The target is the cytochrome b5 heme-binding domain of human neudesin: VRLFTEEELARYGGEEEDQPIYLAVKGVVFDVTSGKEFYGRGAPYNALTGKDSTRGVAKMSLDPADLTHDTTGLTAKELEALDEVF

The starting design is a 65-residue minibinder: MSEKKKKSFASLSDEEQEEAQRIINENIDEMREIIAENGLTPSDVSPEFMIKLIKKLLKLYFRKR

The predicted pose of the binder on its target:
Amino acid sequence: VRLFTEEELARYGGEEEDQPIYLAVKGVVFDVTSGKEFYGRGAPYNALTGKDSTRGVAKMSLDPADLTHDTTGLTAKELEALDEVF
Amino acid sequence: MSEKKKKSFASLSDEEQEEAQRIINENIDEMREIIAENGLTPSDVSPEFMIKLIKKLLKLYFRKR
């Protein structure tokens, strides 16, 4: 298991062609390199990469204010969207 | 911590990464099919497909807790 700081994770936001593309949700890093047309440089979901995008995922939002891990103020329904294991 | 660099994010294990990659590829293929069938572009794919991917990945991760 590899651990990342925010700064390290930011290097994998799709800006460098020969680097993998990562995003994090609930502190877990996922490799989305296979989806460059959606997550890569200039792509519609690129804003979610290179950072913890928990809030944006829960809200189904790409707004800059929602591109963060902060779940403050989310409704119970939005928080439930993040936790569908059981 | 707020002013110090700390490791806040963890990669998946090698075994978890293989399963996650299959889930990611399936989601990407679904989005590609929708685009091809409807004459759309990647920008036309709704955020719901992105959430569908993330939900599947979280199920994989939490299944192992």

The site has two adjoining parts. In one, a binder loop spanning Phe9 to Ser11 pairs its backbone with that of target Arg2, Phe4, Gly27 and Val29. In the other, two binder helices cover a largely nonpolar surface. The first meets target Ser34 to Phe38, and the second runs from target Tyr45 and Met60 toward the strand residues Val25, Val28 and Phe30. Every structure and binding outcome here is a computational prediction, with no measurement behind it. Each trial is compared with the reference, the best design up to that point.

Trial 1, Phe62Met, is probably inferior by the score. Near the end of the second helix, the binder's phenylalanine rests against target Lys26, whereas methionine only grazes target Glu84. A flat ring may cover the aliphatic part of the lysine better than a flexible chain does. The starting design remains the reference.

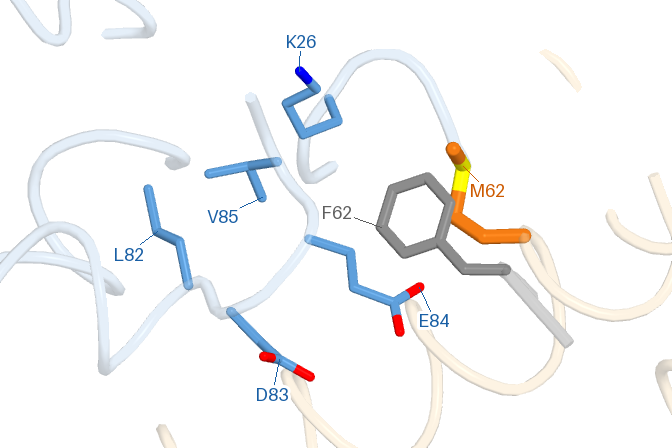
Phe62Met, with the old side chain in gray, the new one in orange, and target residues including Lys26 and Glu84 in blue. Here and below, any dashes link polar atoms that lie close in one sampled model; the text counts only contacts that most of the models share.

In trial 2, Lys7Leu leaves predicted binding about the same. This binder loop lysine makes only marginal contact with target Phe4 and Thr5, while leucine lies against target Glu6 and His69. The second helix both gains and loses contacts, and the added loop packing brings no net benefit. Lys7 stays.

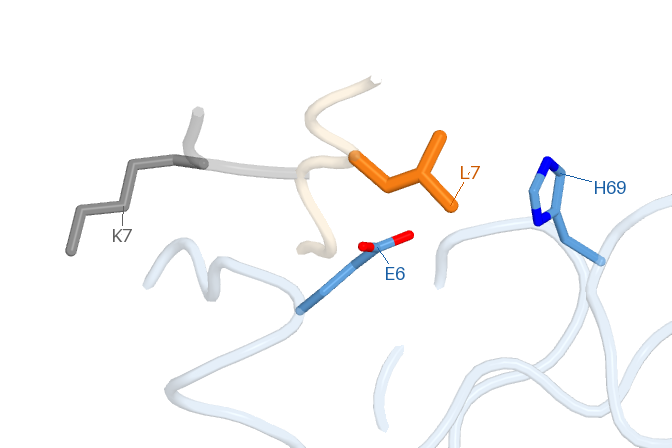
Lys7Leu beside target Glu6 and His69, with the old binder superimposed on the new pose.

Phe9Val, in trial 3, is also neutral by the score. Valine keeps the binder loop's backbone hydrogen bond to target Phe4 and still meets target Leu9, Ala24 and Gly27. It gives up target Thr5, Glu6 and Asp52 and picks up Val29. The full ring thus appears dispensable, although new polar contacts near the binder's C-terminus may compensate. The substitution is not kept.

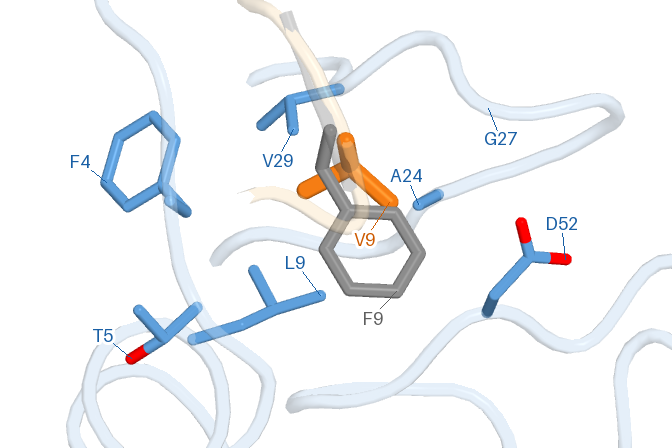
Phe9Val among target Phe4, Leu9, Ala24, Gly27 and Val29.

Trial 4 introduces Lys7Tyr, a probable predicted loss. Unlike the loosely placed lysine, tyrosine enters the site that binder Phe9 occupies in the reference, contacting target Leu9, Ala24 and Gly27 and hydrogen bonding to target Asp52. The pose shifts: Tyr7 takes over the backbone bond to target Phe4, and binder Ser8 pairs with target Gly27 and Val29. A second aromatic residue seems to compete for the same site and move the loop out of register. The reference is unchanged.

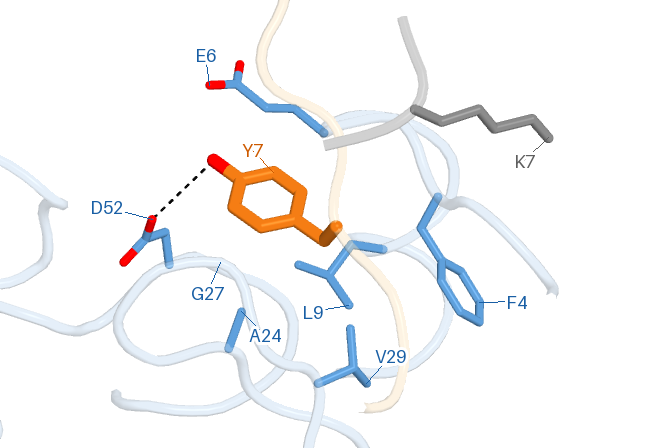
Lys7Tyr with target Phe4, Leu9, Ala24 and Asp52, the old binder overlaid on the new pose.

With Phe9Tyr in trial 5, the modelled interaction is essentially unchanged. Tyrosine reproduces the packing of the binder's phenylalanine and its backbone bond to target Phe4. The hydroxyl is accommodated but gains no hydrogen bond to the target, and Phe9 is retained.

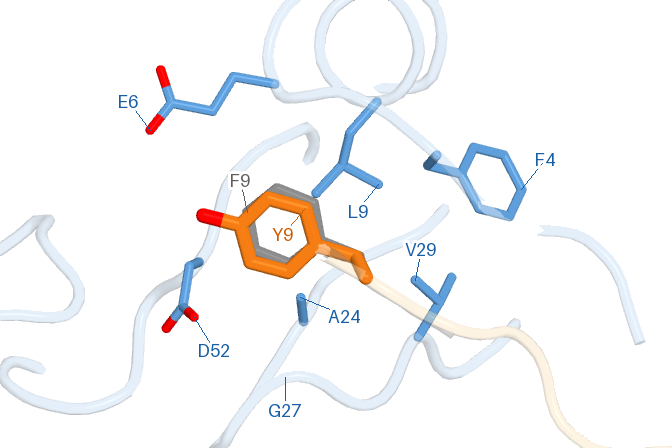
Phe9Tyr surrounded by target Phe4, Leu9, Ala24 and Asp52.

Trial 6, Met50Val, gives a predicted gain. Early in the binder's second helix, methionine contacts target Tyr45 and Leu48. Valine keeps only Tyr45, against which binder Pro47 now also settles. A compact side chain may let this end of the helix seat more closely on the aromatic ring. Met50Val enters the reference.

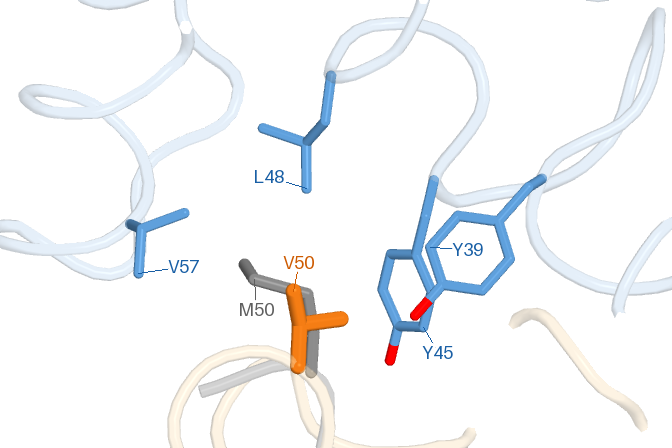
Met50Val facing target Tyr39, Tyr45, Leu48 and Val57.

In trial 7, Ile51Leu makes predicted binding stronger. At this neighbouring helix position, leucine preserves isoleucine's contacts with target Val57 and Met60 and also reaches target Ala81. Moving the branch farther from the backbone plausibly suits the shape of this nonpolar patch, and leucine also favors helices. The reference is now Met50Val + Ile51Leu.

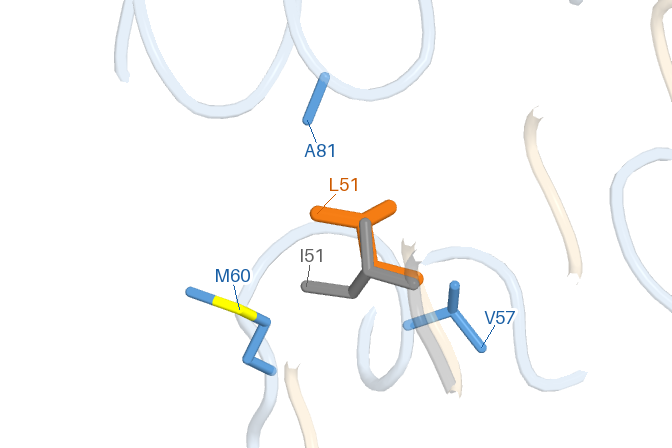
Ile51Leu against target Val57, Met60 and Ala81.

The predicted effect of Lys59Asn, in trial 8, is negative. The binder's lysine lies along target Glu84, whereas asparagine contacts target Val85 and Phe86 and hydrogen bonds to the Val85 backbone. Binder Pro47 and Leu58 lose their hold on target Met60 and Val28, respectively. The new bond may not repay the lost packing, the removal of a positive charge near glutamate, and asparagine's low helix propensity. Lys59 stays.

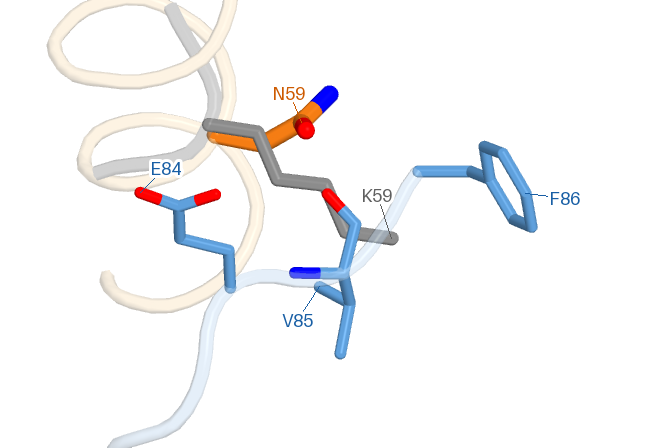
Lys59Asn near target Glu84, Val85 and Phe86.

Trial 9, Tyr61Phe, produces a large predicted loss. Tyrosine, late in the binder's second helix, sits on target Val28, but phenylalanine contacts target Phe30 instead. Binder Ile54 loses Phe30, and binder Pro47 and Leu51 lose target Met60 and Ala81, respectively. The hydroxyl may help orient the ring and so preserve packing along the helix, although no hydrogen bond to the target accounts for the size of the effect. Tyr61 is retained.

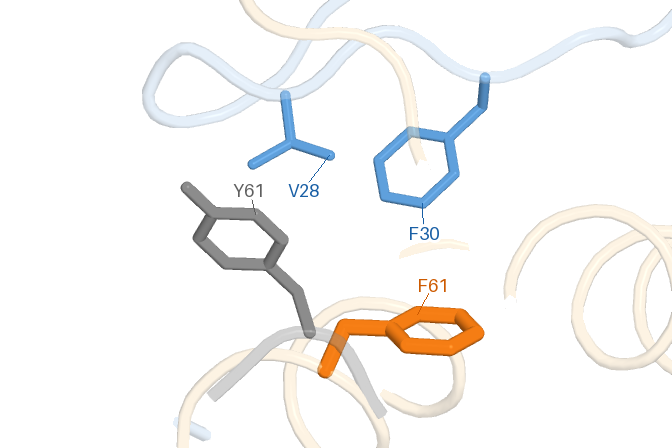
Tyr61Phe beside target Val28 and Phe30.

Lys6Arg, in trial 10, is slightly superior by the score. The binder loop's lysine forms a salt bridge with target Glu7, while arginine has no persistent partner on the target. Binder Phe9 regains a contact with target Ala24 that lapsed in trial 7, but the contacts at position 6 do not explain the gain. Lys6Arg is carried forward.

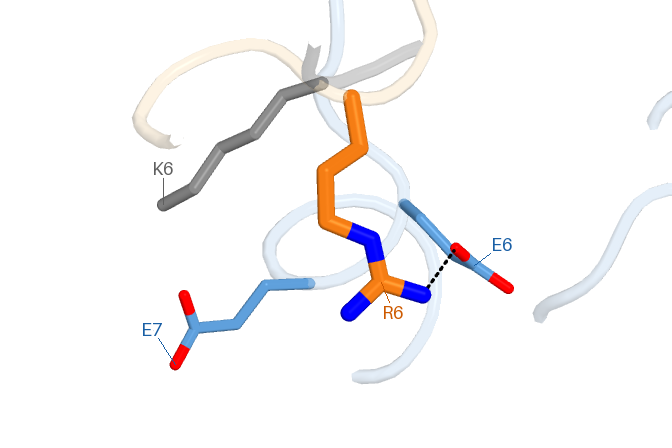
Lys6Arg with target Glu6 and Glu7.

Trial 11 tests Lys7Asn, with no appreciable predicted effect. In the current reference, binder Lys7 forms a salt bridge with target Asp52, and asparagine exchanges this for a backbone hydrogen bond to target Glu6. The salt bridge therefore seems replaceable. The reference stands.

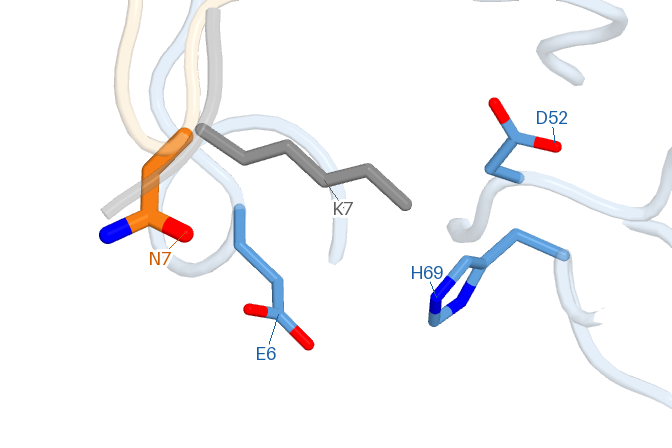
Lys7Asn near target Glu6, Asp52 and His69.

With Val50His in trial 12, the modelled interaction gets weaker. Binder Val50 by now contacts target Tyr39, Tyr45 and Leu48. Histidine keeps these, reaches target Leu23 and hydrogen bonds to Tyr39. Burying a larger, polar ring may cost more than the added contacts return, consistent with valine's earlier advantage over the longer methionine. Val50 stays.

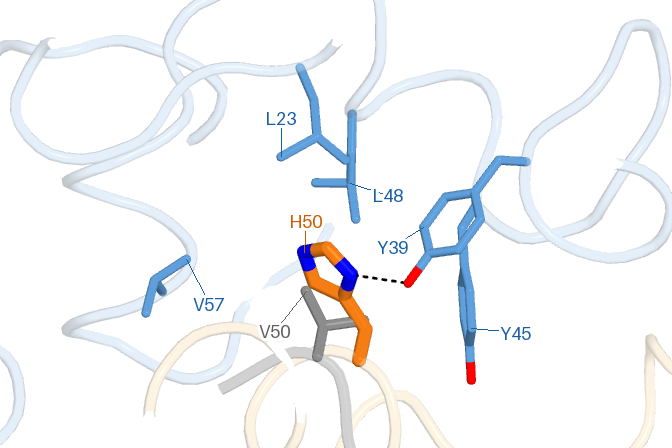
Val50His among target Leu23, Tyr39, Tyr45 and Leu48.

In trial 13, Ser8Met probably weakens predicted binding. The binder loop's serine only brushes target Phe4 and Gly27, while methionine lies across target Leu3, Phe4 and Thr5. Farther away, binder Gln21 loses a hydrogen bond to target Ser34, and binder Val50 parts from target Tyr39. Extra bulk in the loop may disturb the seating of the helices, and the substitution is dropped.

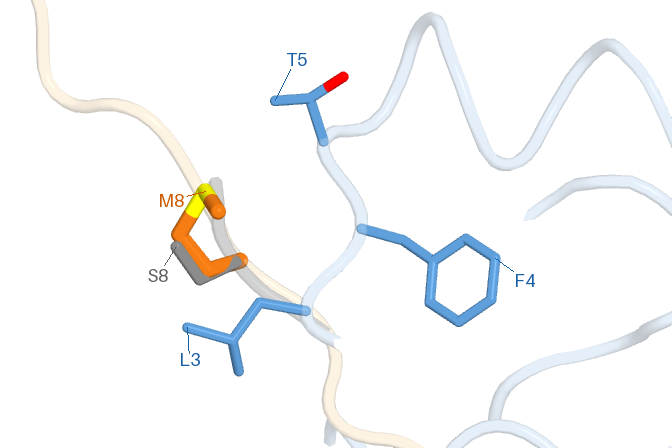
Ser8Met alongside target Leu3, Phe4 and Thr5.

Trial 14, Ala10Leu, is inferior by the score. Both residues pair the binder loop's backbone with target Gly27 and Val29, and leucine adds contact with target Leu3. Nearby loop residues gain contacts too, while binder Arg32 loses its packing against target Glu37. These changes offer no clear explanation, though a small residue may suit the paired segment better. Ala10 is kept.

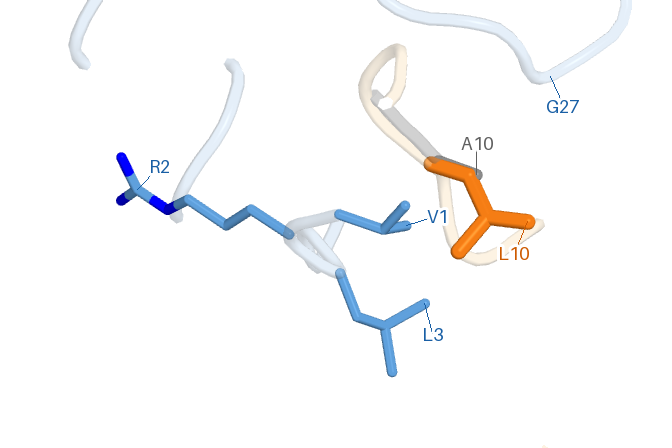
Ala10Leu with target Val1, Arg2, Leu3 and Gly27.

Ser43Leu, in trial 15, is a predicted loss. In the loop joining the binder's helices, serine scarcely reaches target Pro44, whereas leucine rests on it. Binder Phe9 and Leu58, however, lose target Ala24 and Val28, respectively. A small polar residue may fit this turn better, and Ser43 remains.

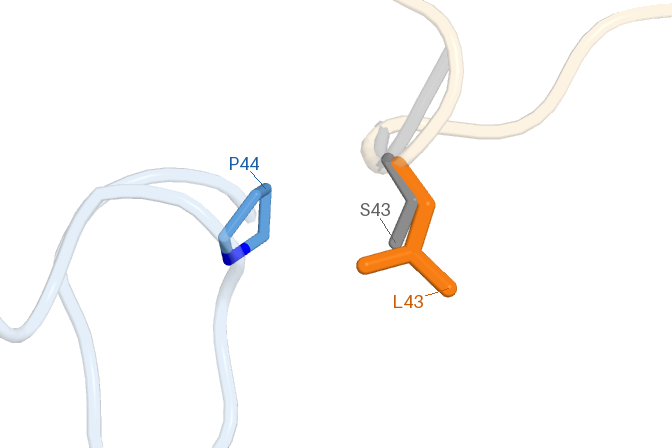
Ser43Leu next to target Pro44.

The best design overall is Lys6Arg + Met50Val + Ile51Leu: MSEKKRKSFASLSDEEQEEAQRIINENIDEMREIIAENGLTPSDVSPEFVLKLIKKLLKLYFRKR

Its predicted binding is far stronger than that of the starting design, and its interface is modelled with moderate confidence.

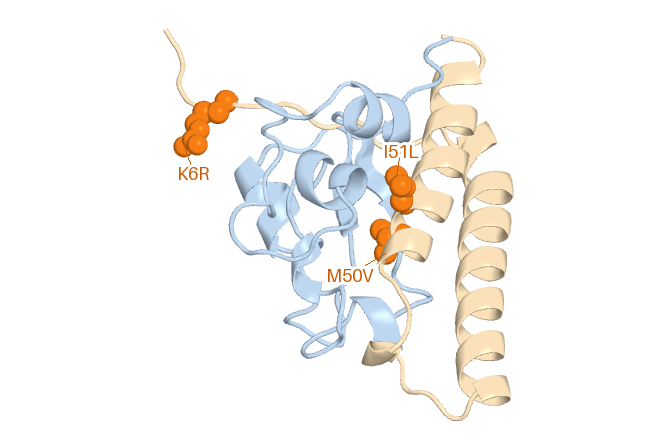
The final complex, with the target in pale blue, the binder in pale orange, and the Arg6, Val50 and Leu51 side chains as orange spheres.

The predictions favor a binder whose second helix fits neudesin's nonpolar surface closely. This calls for a compact hydrophobic residue at position 50 against target Tyr39, Tyr45 and Leu48, leucine at 51 against target Val57, Met60 and Ala81, and tyrosine at 61 on target Val28. Binder Ile54, Leu57 and Leu58 cover target Phe30, while the first helix offers nonpolar side chains to target Phe38 and polar ones to target Ser34 and Glu37, though none of these binder positions is varied here. The loop at positions 9 to 11 pairs through its backbone, with phenylalanine, tyrosine or valine acceptable at 9 and alanine preferred to leucine at 10.

The predictions disfavor phenylalanine at binder position 61 most strongly, and also histidine at 50, asparagine at 59 and leucine at 43. Tyrosine at 7 and methionine at 8 or 62 are probably best avoided as well. Added contacts at a single position often bring no predicted benefit, so a substitution is best judged by how the whole interface sits afterward.